# Mutating a minibinder against a lipoyl-binding domain

## The target and its site

The target comes from a bacterial protein containing a lipoyl-binding domain. Its site combines strands and loops, offering hydrophobic side chains, acidic groups and exposed backbone.

Target sequence: MPSLGETVDEGKVVKWLKKVGDEIKEGDILCEVETDKTAAEIPSTVNGKLTEIIAQEGDTIPVGGKIATVE

Starting minibinder, 94 residues: PENIDEAIDALIENGDKEAFTFILVPLAKNAIEAVKETGDYSSETISEVVKKEFKEVAEILAEKAGEEKAEKIAEKLATQVYLTVMIQLNISNS

Binder helix 4 lies across target V33, I42 and I61, and the tail after it pairs with the backbone of target A68 and V70. Helix 2 covers target P43 and T45 and forms salt bridges with target E26 and E41, while helix 3 meets target L4 and D9.

All structures and binding effects here come from computation rather than measurement. Each round mutates the binder, starting from the best design so far.

## Round 1: E75D

Binder E75, in helix 4, only grazes target S3. The predicted binding call for E75D is no change, so it is not kept. The shorter aspartate brushes target P2 and S3, and binder Y82 loses target T7. Both acids probably sit too far out to matter.

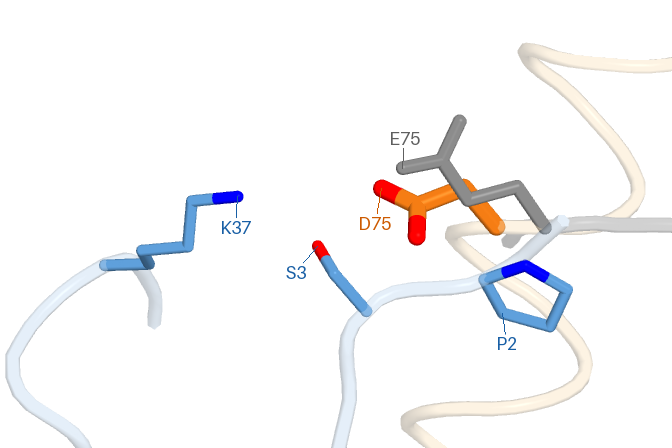
E75D beside target P2, S3 and K37, with the old side chain gray, the new one orange and target residues blue. Here and below, any dashes link polar atoms that lie close in one sampled model; the description keeps to bonds found in a majority of the models.

## Round 2: K51W

Binder K51, in helix 3, rests against target L4. Modelled binding after K51W is on par with that of the best design so far, and lysine stays. Tryptophan lies against target M1 and P2 instead, apparently trading one contact for others of similar worth.

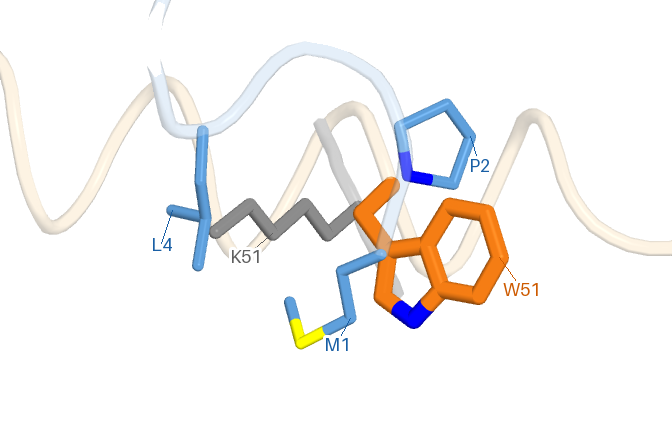
K51W with target M1, P2 and L4.

## Round 3: S43T

Binder S43, in helix 3, hydrogen-bonds to target D9. Introducing S43T keeps predicted affinity about the same, and serine remains. Threonine contacts target T7 and D9 without that bond, while binder Y82 loses target T7 and binder Q88 loses its hydrogen bond to target T45. The added packing may just offset these losses.

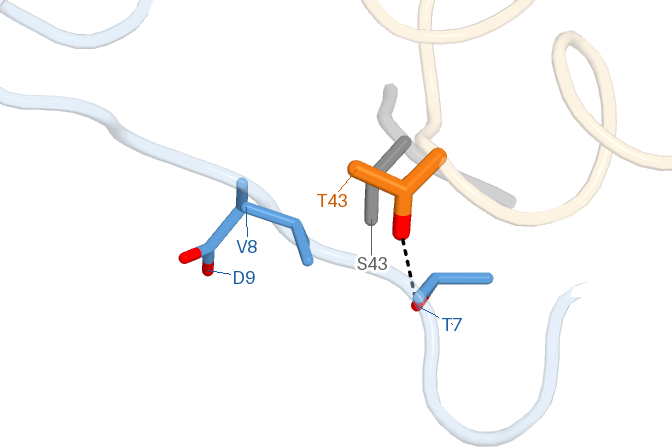
S43T near target T7, V8 and D9.

## Round 4: N90Q

Binder N90, ending helix 4, hydrogen-bonds to the backbone of target G64 and G65, touches both, and pairs backbones with target I67. Note that N90Q is expected to strengthen the complex, so it is carried forward.

Glutamine keeps the pairing and lies against target G65 and I67, but now bonds to the backbone of target P62. Binder V25 also gains target E26. The extra methylene plausibly lets the amide reach a better-placed backbone partner.

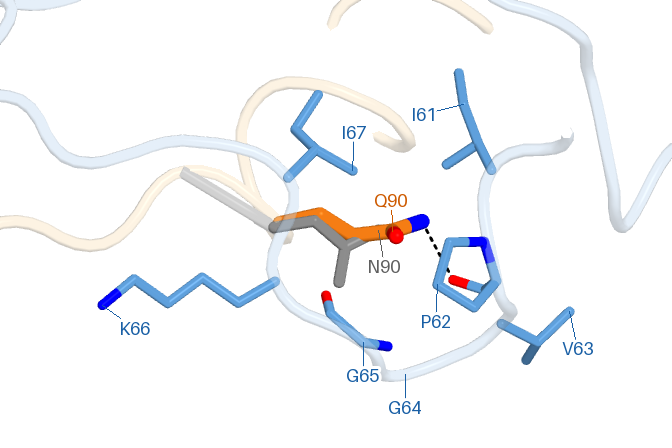
N90Q along the target loop from I61 to I67.

## Round 5: S47M+N93L

Binder S47, in helix 3, skims target L4 and T7, and binder N93, in the tail, skims target V70. The bottom line on S47M+N93L is that computed binding is essentially unaffected, and neither is kept. Methionine settles against target L4, as does binder A78, and leucine meets target V46 and V70. These added hydrophobic contacts do not explain the flat result.

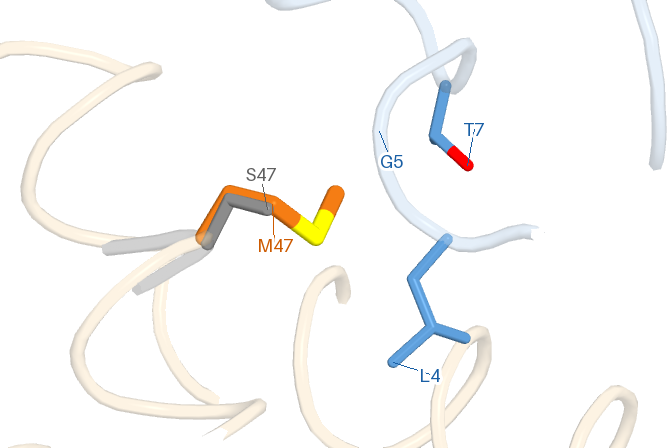
S47M with target L4, G5 and T7.

## Round 6: Y82L+I91L

Binder Y82, in helix 4, touches target L4 and V8 and hydrogen-bonds to the latter's backbone. Binder I91, in the tail, sits against target I67, A68 and V70. The predicted binding call for Y82L+I91L is a loss, and the pair is dropped.

Binder L82 lacks the hydrogen bond and hardly reaches target L4, and binder L91 loses target V70. Elsewhere, binder F54 leaves target P2, while binder L83 and I87 gain target T35 and I67, respectively. Leucine's different branching may fit the tail's site less well, but this round cannot separate the mutations.

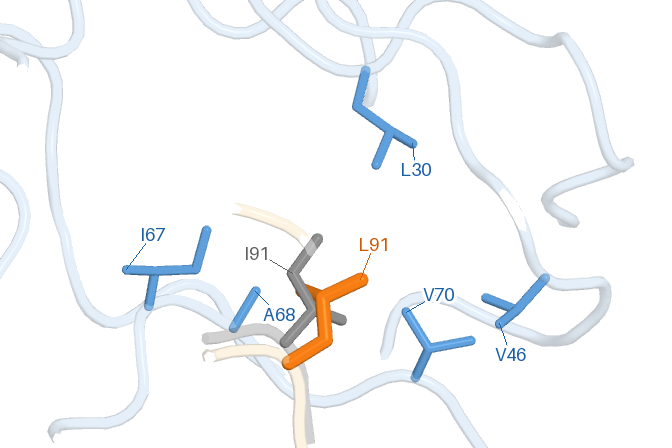
I91L among target L30, V46, I67, A68 and V70.

## Round 7: E44H

Binder E44, in helix 3, makes no lasting target contact. Computed binding after E44H is level with that of the best design so far, so glutamate stays. Histidine also fails to engage the target, which likely explains why removing the charge matters little.

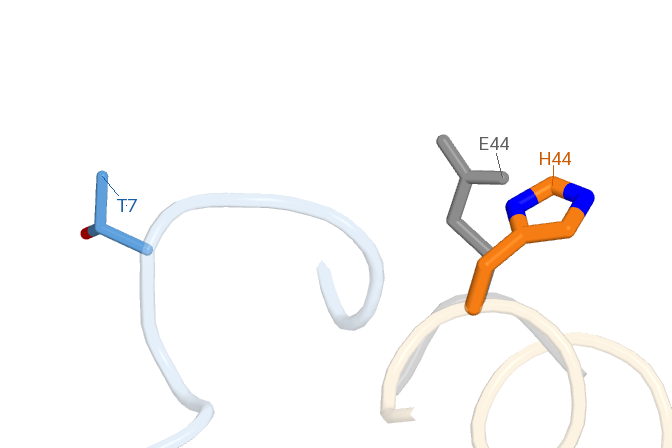
E44H shown with target T7.

## Round 8: K17R

Binder K17, in helix 2, forms a salt bridge with target E41. Introducing K17R leaves predicted affinity about where it was, and lysine is retained. Arginine makes the same bridge, suggesting that either positive side chain serves.

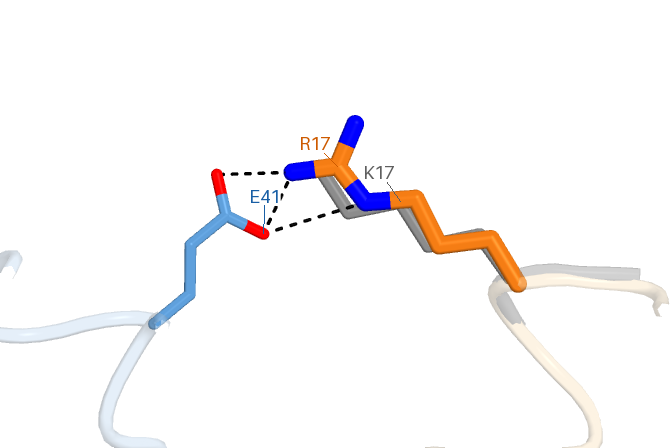
K17R opposite target E41.

## Round 9: E44W

Binder E44, which sits clear of the target, now becomes a large aromatic residue. E44W is expected to leave the complex unchanged and is not adopted. Tryptophan merely brushes target T7, probably burying too little surface to help.

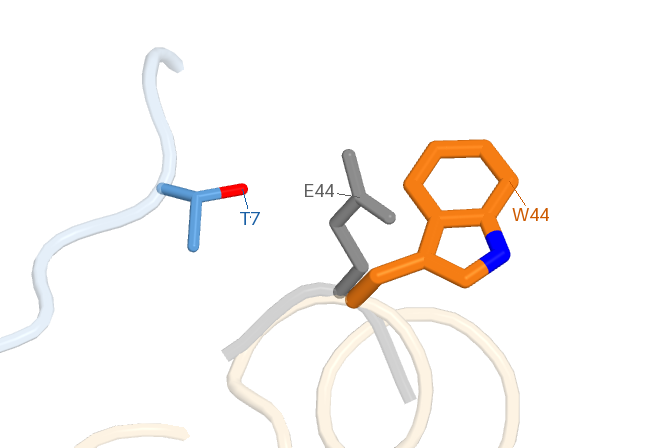
E44W shown with target T7.

## Round 10: E44D

The same unengaged binder glutamate is shortened, keeping its charge. The bottom line on E44D is no appreciable effect on predicted binding, so glutamate again stays. Aspartate only skims target T7. Such different replacements behaving alike suggest that position 44 lies outside the working interface.

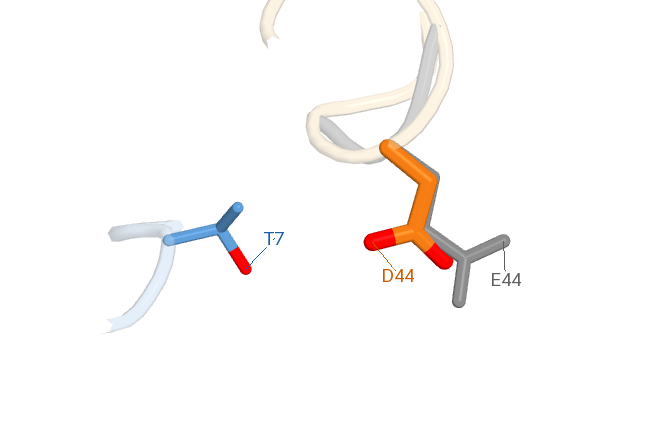
E44D shown with target T7.

## Round 11: A28P+S43R+A78I

Binder A28, in helix 2, grazes target T45. Binder S43 now rests on target T7 and D9, and binder A78, in helix 4, on target P2. The computed binding call for A28P+S43R+A78I is a loss, and all three are discarded.

Proline still grazes target T45, arginine contacts target D9 and bonds to its backbone, and isoleucine meets target L4. The binder shifts on the target: its L24 and V25 lose target P43, and its V25 also loses target E26. Proline lacks the backbone NH that a helix uses and may distort helix 2, though either bulkier replacement could also drive the shift.

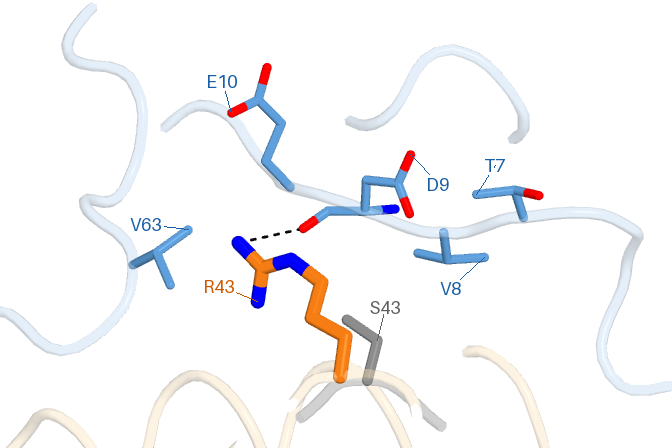
S43R near target T7, V8, D9, E10 and V63.

## Round 12: S92N

Binder S92, in the tail, touches target K66 and pairs backbones with target A68 and V70. Predicted binding after S92N is better than that of the best design so far, and the mutation is kept.

Asparagine preserves those interactions and adds contact and a hydrogen bond with target T69. Binder L89 gains a backbone hydrogen bond to target K66, although binder I91 loses target A68. The longer polar side chain likely reinforces the tail's pairing with the target strand.

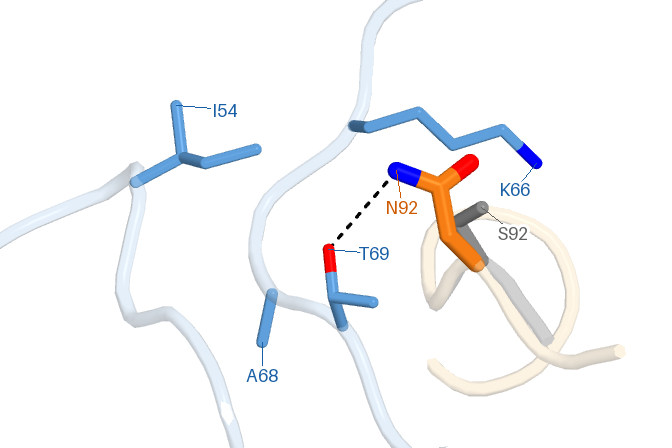
S92N with target K66, A68 and T69.

## Round 13: I4M+F54M+Y82L

Binder I4, in helix 1, has no persistent target contact. Binder F54, in helix 3, touches target P2, and binder Y82 bonds to the backbone of target V8. Introducing I4M+F54M+Y82L raises predicted affinity, and all three are carried forward.

None of the new side chains holds a target contact, though binder Q90 gains a hydrogen bond to the backbone of target G65. The contacts do not readily explain the gain, and no single mutation can be credited. Y82L is evidently tolerated here, which tentatively points to I91L as the liability in round 6.

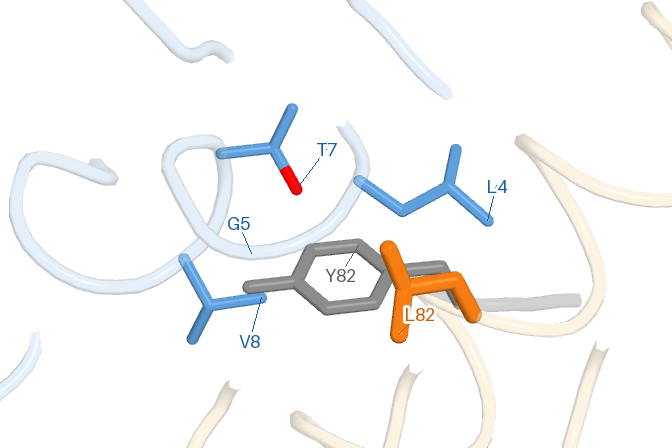
Y82L shown with target L4, G5, T7 and V8.

## Round 14: M86L+Q88A

In helix 4, binder M86 touches target V8. Binder Q88 lies against target S44 and T45, hydrogen-bonding to the backbone of target P43 and T45 and to the latter's side chain. M86L+Q88A is expected to leave the complex about as stable as before, and neither is kept.

Leucine retains target V8, but alanine loses those hydrogen bonds and scarcely reaches target T45. Binder I91 also loses target I67. The contacts would suggest a loss; perhaps glutamine's bonds only repay the cost of removing water from its amide.

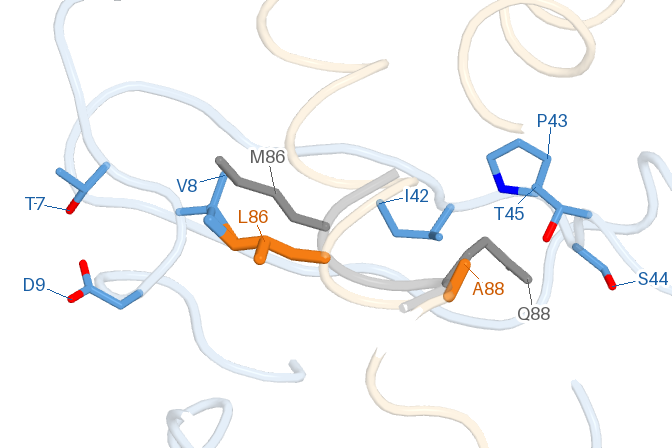
M86L+Q88A with target V8, P43, S44 and T45.

## Round 15: Q80H+L83M

Also in helix 4, binder Q80 contacts target A40, and binder L83 contacts target I42. The bottom line on Q80H+L83M is improved predicted binding, and both are kept.

Histidine stays on target A40, while methionine exchanges target I42 for V33, T38 and A40. Its flexible, unbranched chain may follow this largely nonpolar surface more closely, but neither mutation is tested alone.

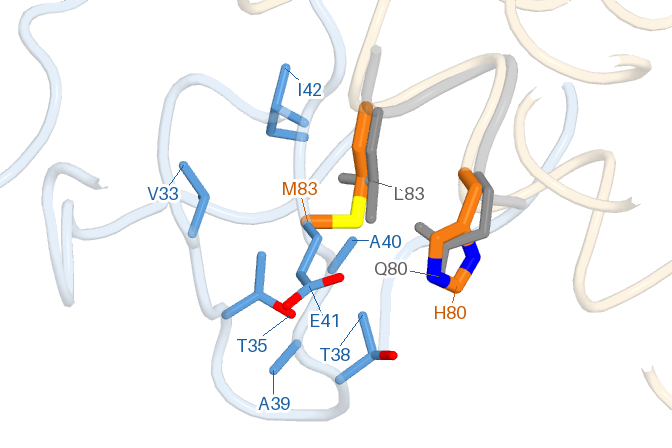
Q80H+L83M beside target V33, T38, A40 and I42.

## Round 16: I32F+E44D+T84S

Binder I32, in helix 2, rests on target T45, binder E44 remains unengaged, and binder T84, in helix 4, sits against target I42 and P43. The predicted binding call for I32F+E44D+T84S is a large loss, and the set is rejected.

Phenylalanine and serine only graze those partners, and aspartate makes no lasting contact. Binder I87 loses target I61, binder Q88 loses its bond to the target P43 backbone, and target G27 passes from binder T21 to V25. Since E44D alone was neutral, the likelier causes are phenylalanine's bulk, the loss of threonine's methyl group, or both.

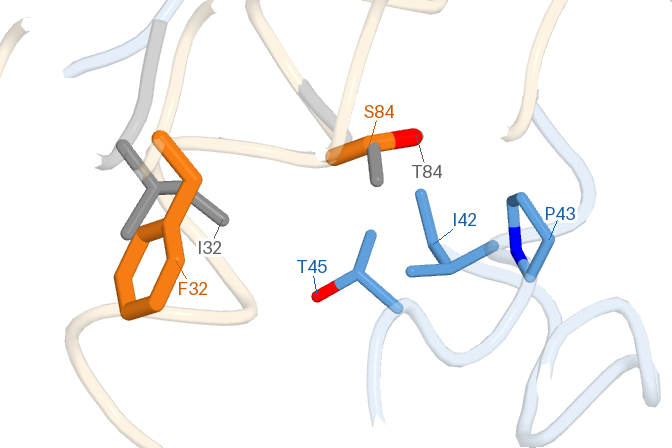
I32F+T84S with target I42, P43 and T45.

## The accumulated mutations

The overall best design comes from round 15 and carries I4M+F54M+Q80H+Y82L+L83M+N90Q+S92N. It is predicted to bind far better than the start, with a confidently modelled interface.

Final sequence: PENMDEAIDALIENGDKEAFTFILVPLAKNAIEAVKETGDYSSETISEVVKKEMKEVAEILAEKAGEEKAEKIAEKLATHVLMTVMIQLQINNS

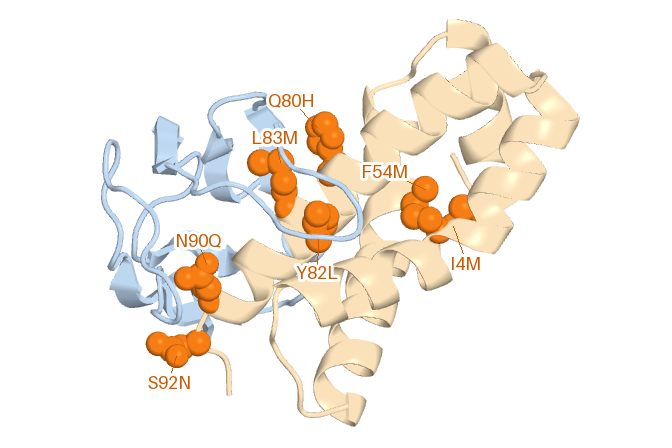
The final complex, with the target pale blue, the binder pale orange and side chains that differ from the start as orange spheres.

## What this target wants

The predictions most clearly favor amide side chains around the binder's paired backbone: Q90 reaching the backbone of target P62 and G65, and N92 bonding to target T69. Between them, binder I91 supplies a branched hydrophobic contact with target I67 and V70.

Along helix 4, they favor close packing by binder M83, T84 and I87 over target V33, A40, I42, P43 and I61, with binder H80 alongside. On helix 2, nonpolar L24, V25 and I32 cover target P43 and T45, while positive residues at binder positions 17 and 29 meet target E41 and E26. These preferences rest mostly on contacts and grouped mutations, as does the case for binder M4, M54 and L82.

Changes at binder positions 44, 47, 51, 75 and 93 bring no predicted benefit, even when they add contacts. The predictions disfavor the combinations that put proline into helix 2 or replace the β-branched side chains of binder I32, T84 and I91.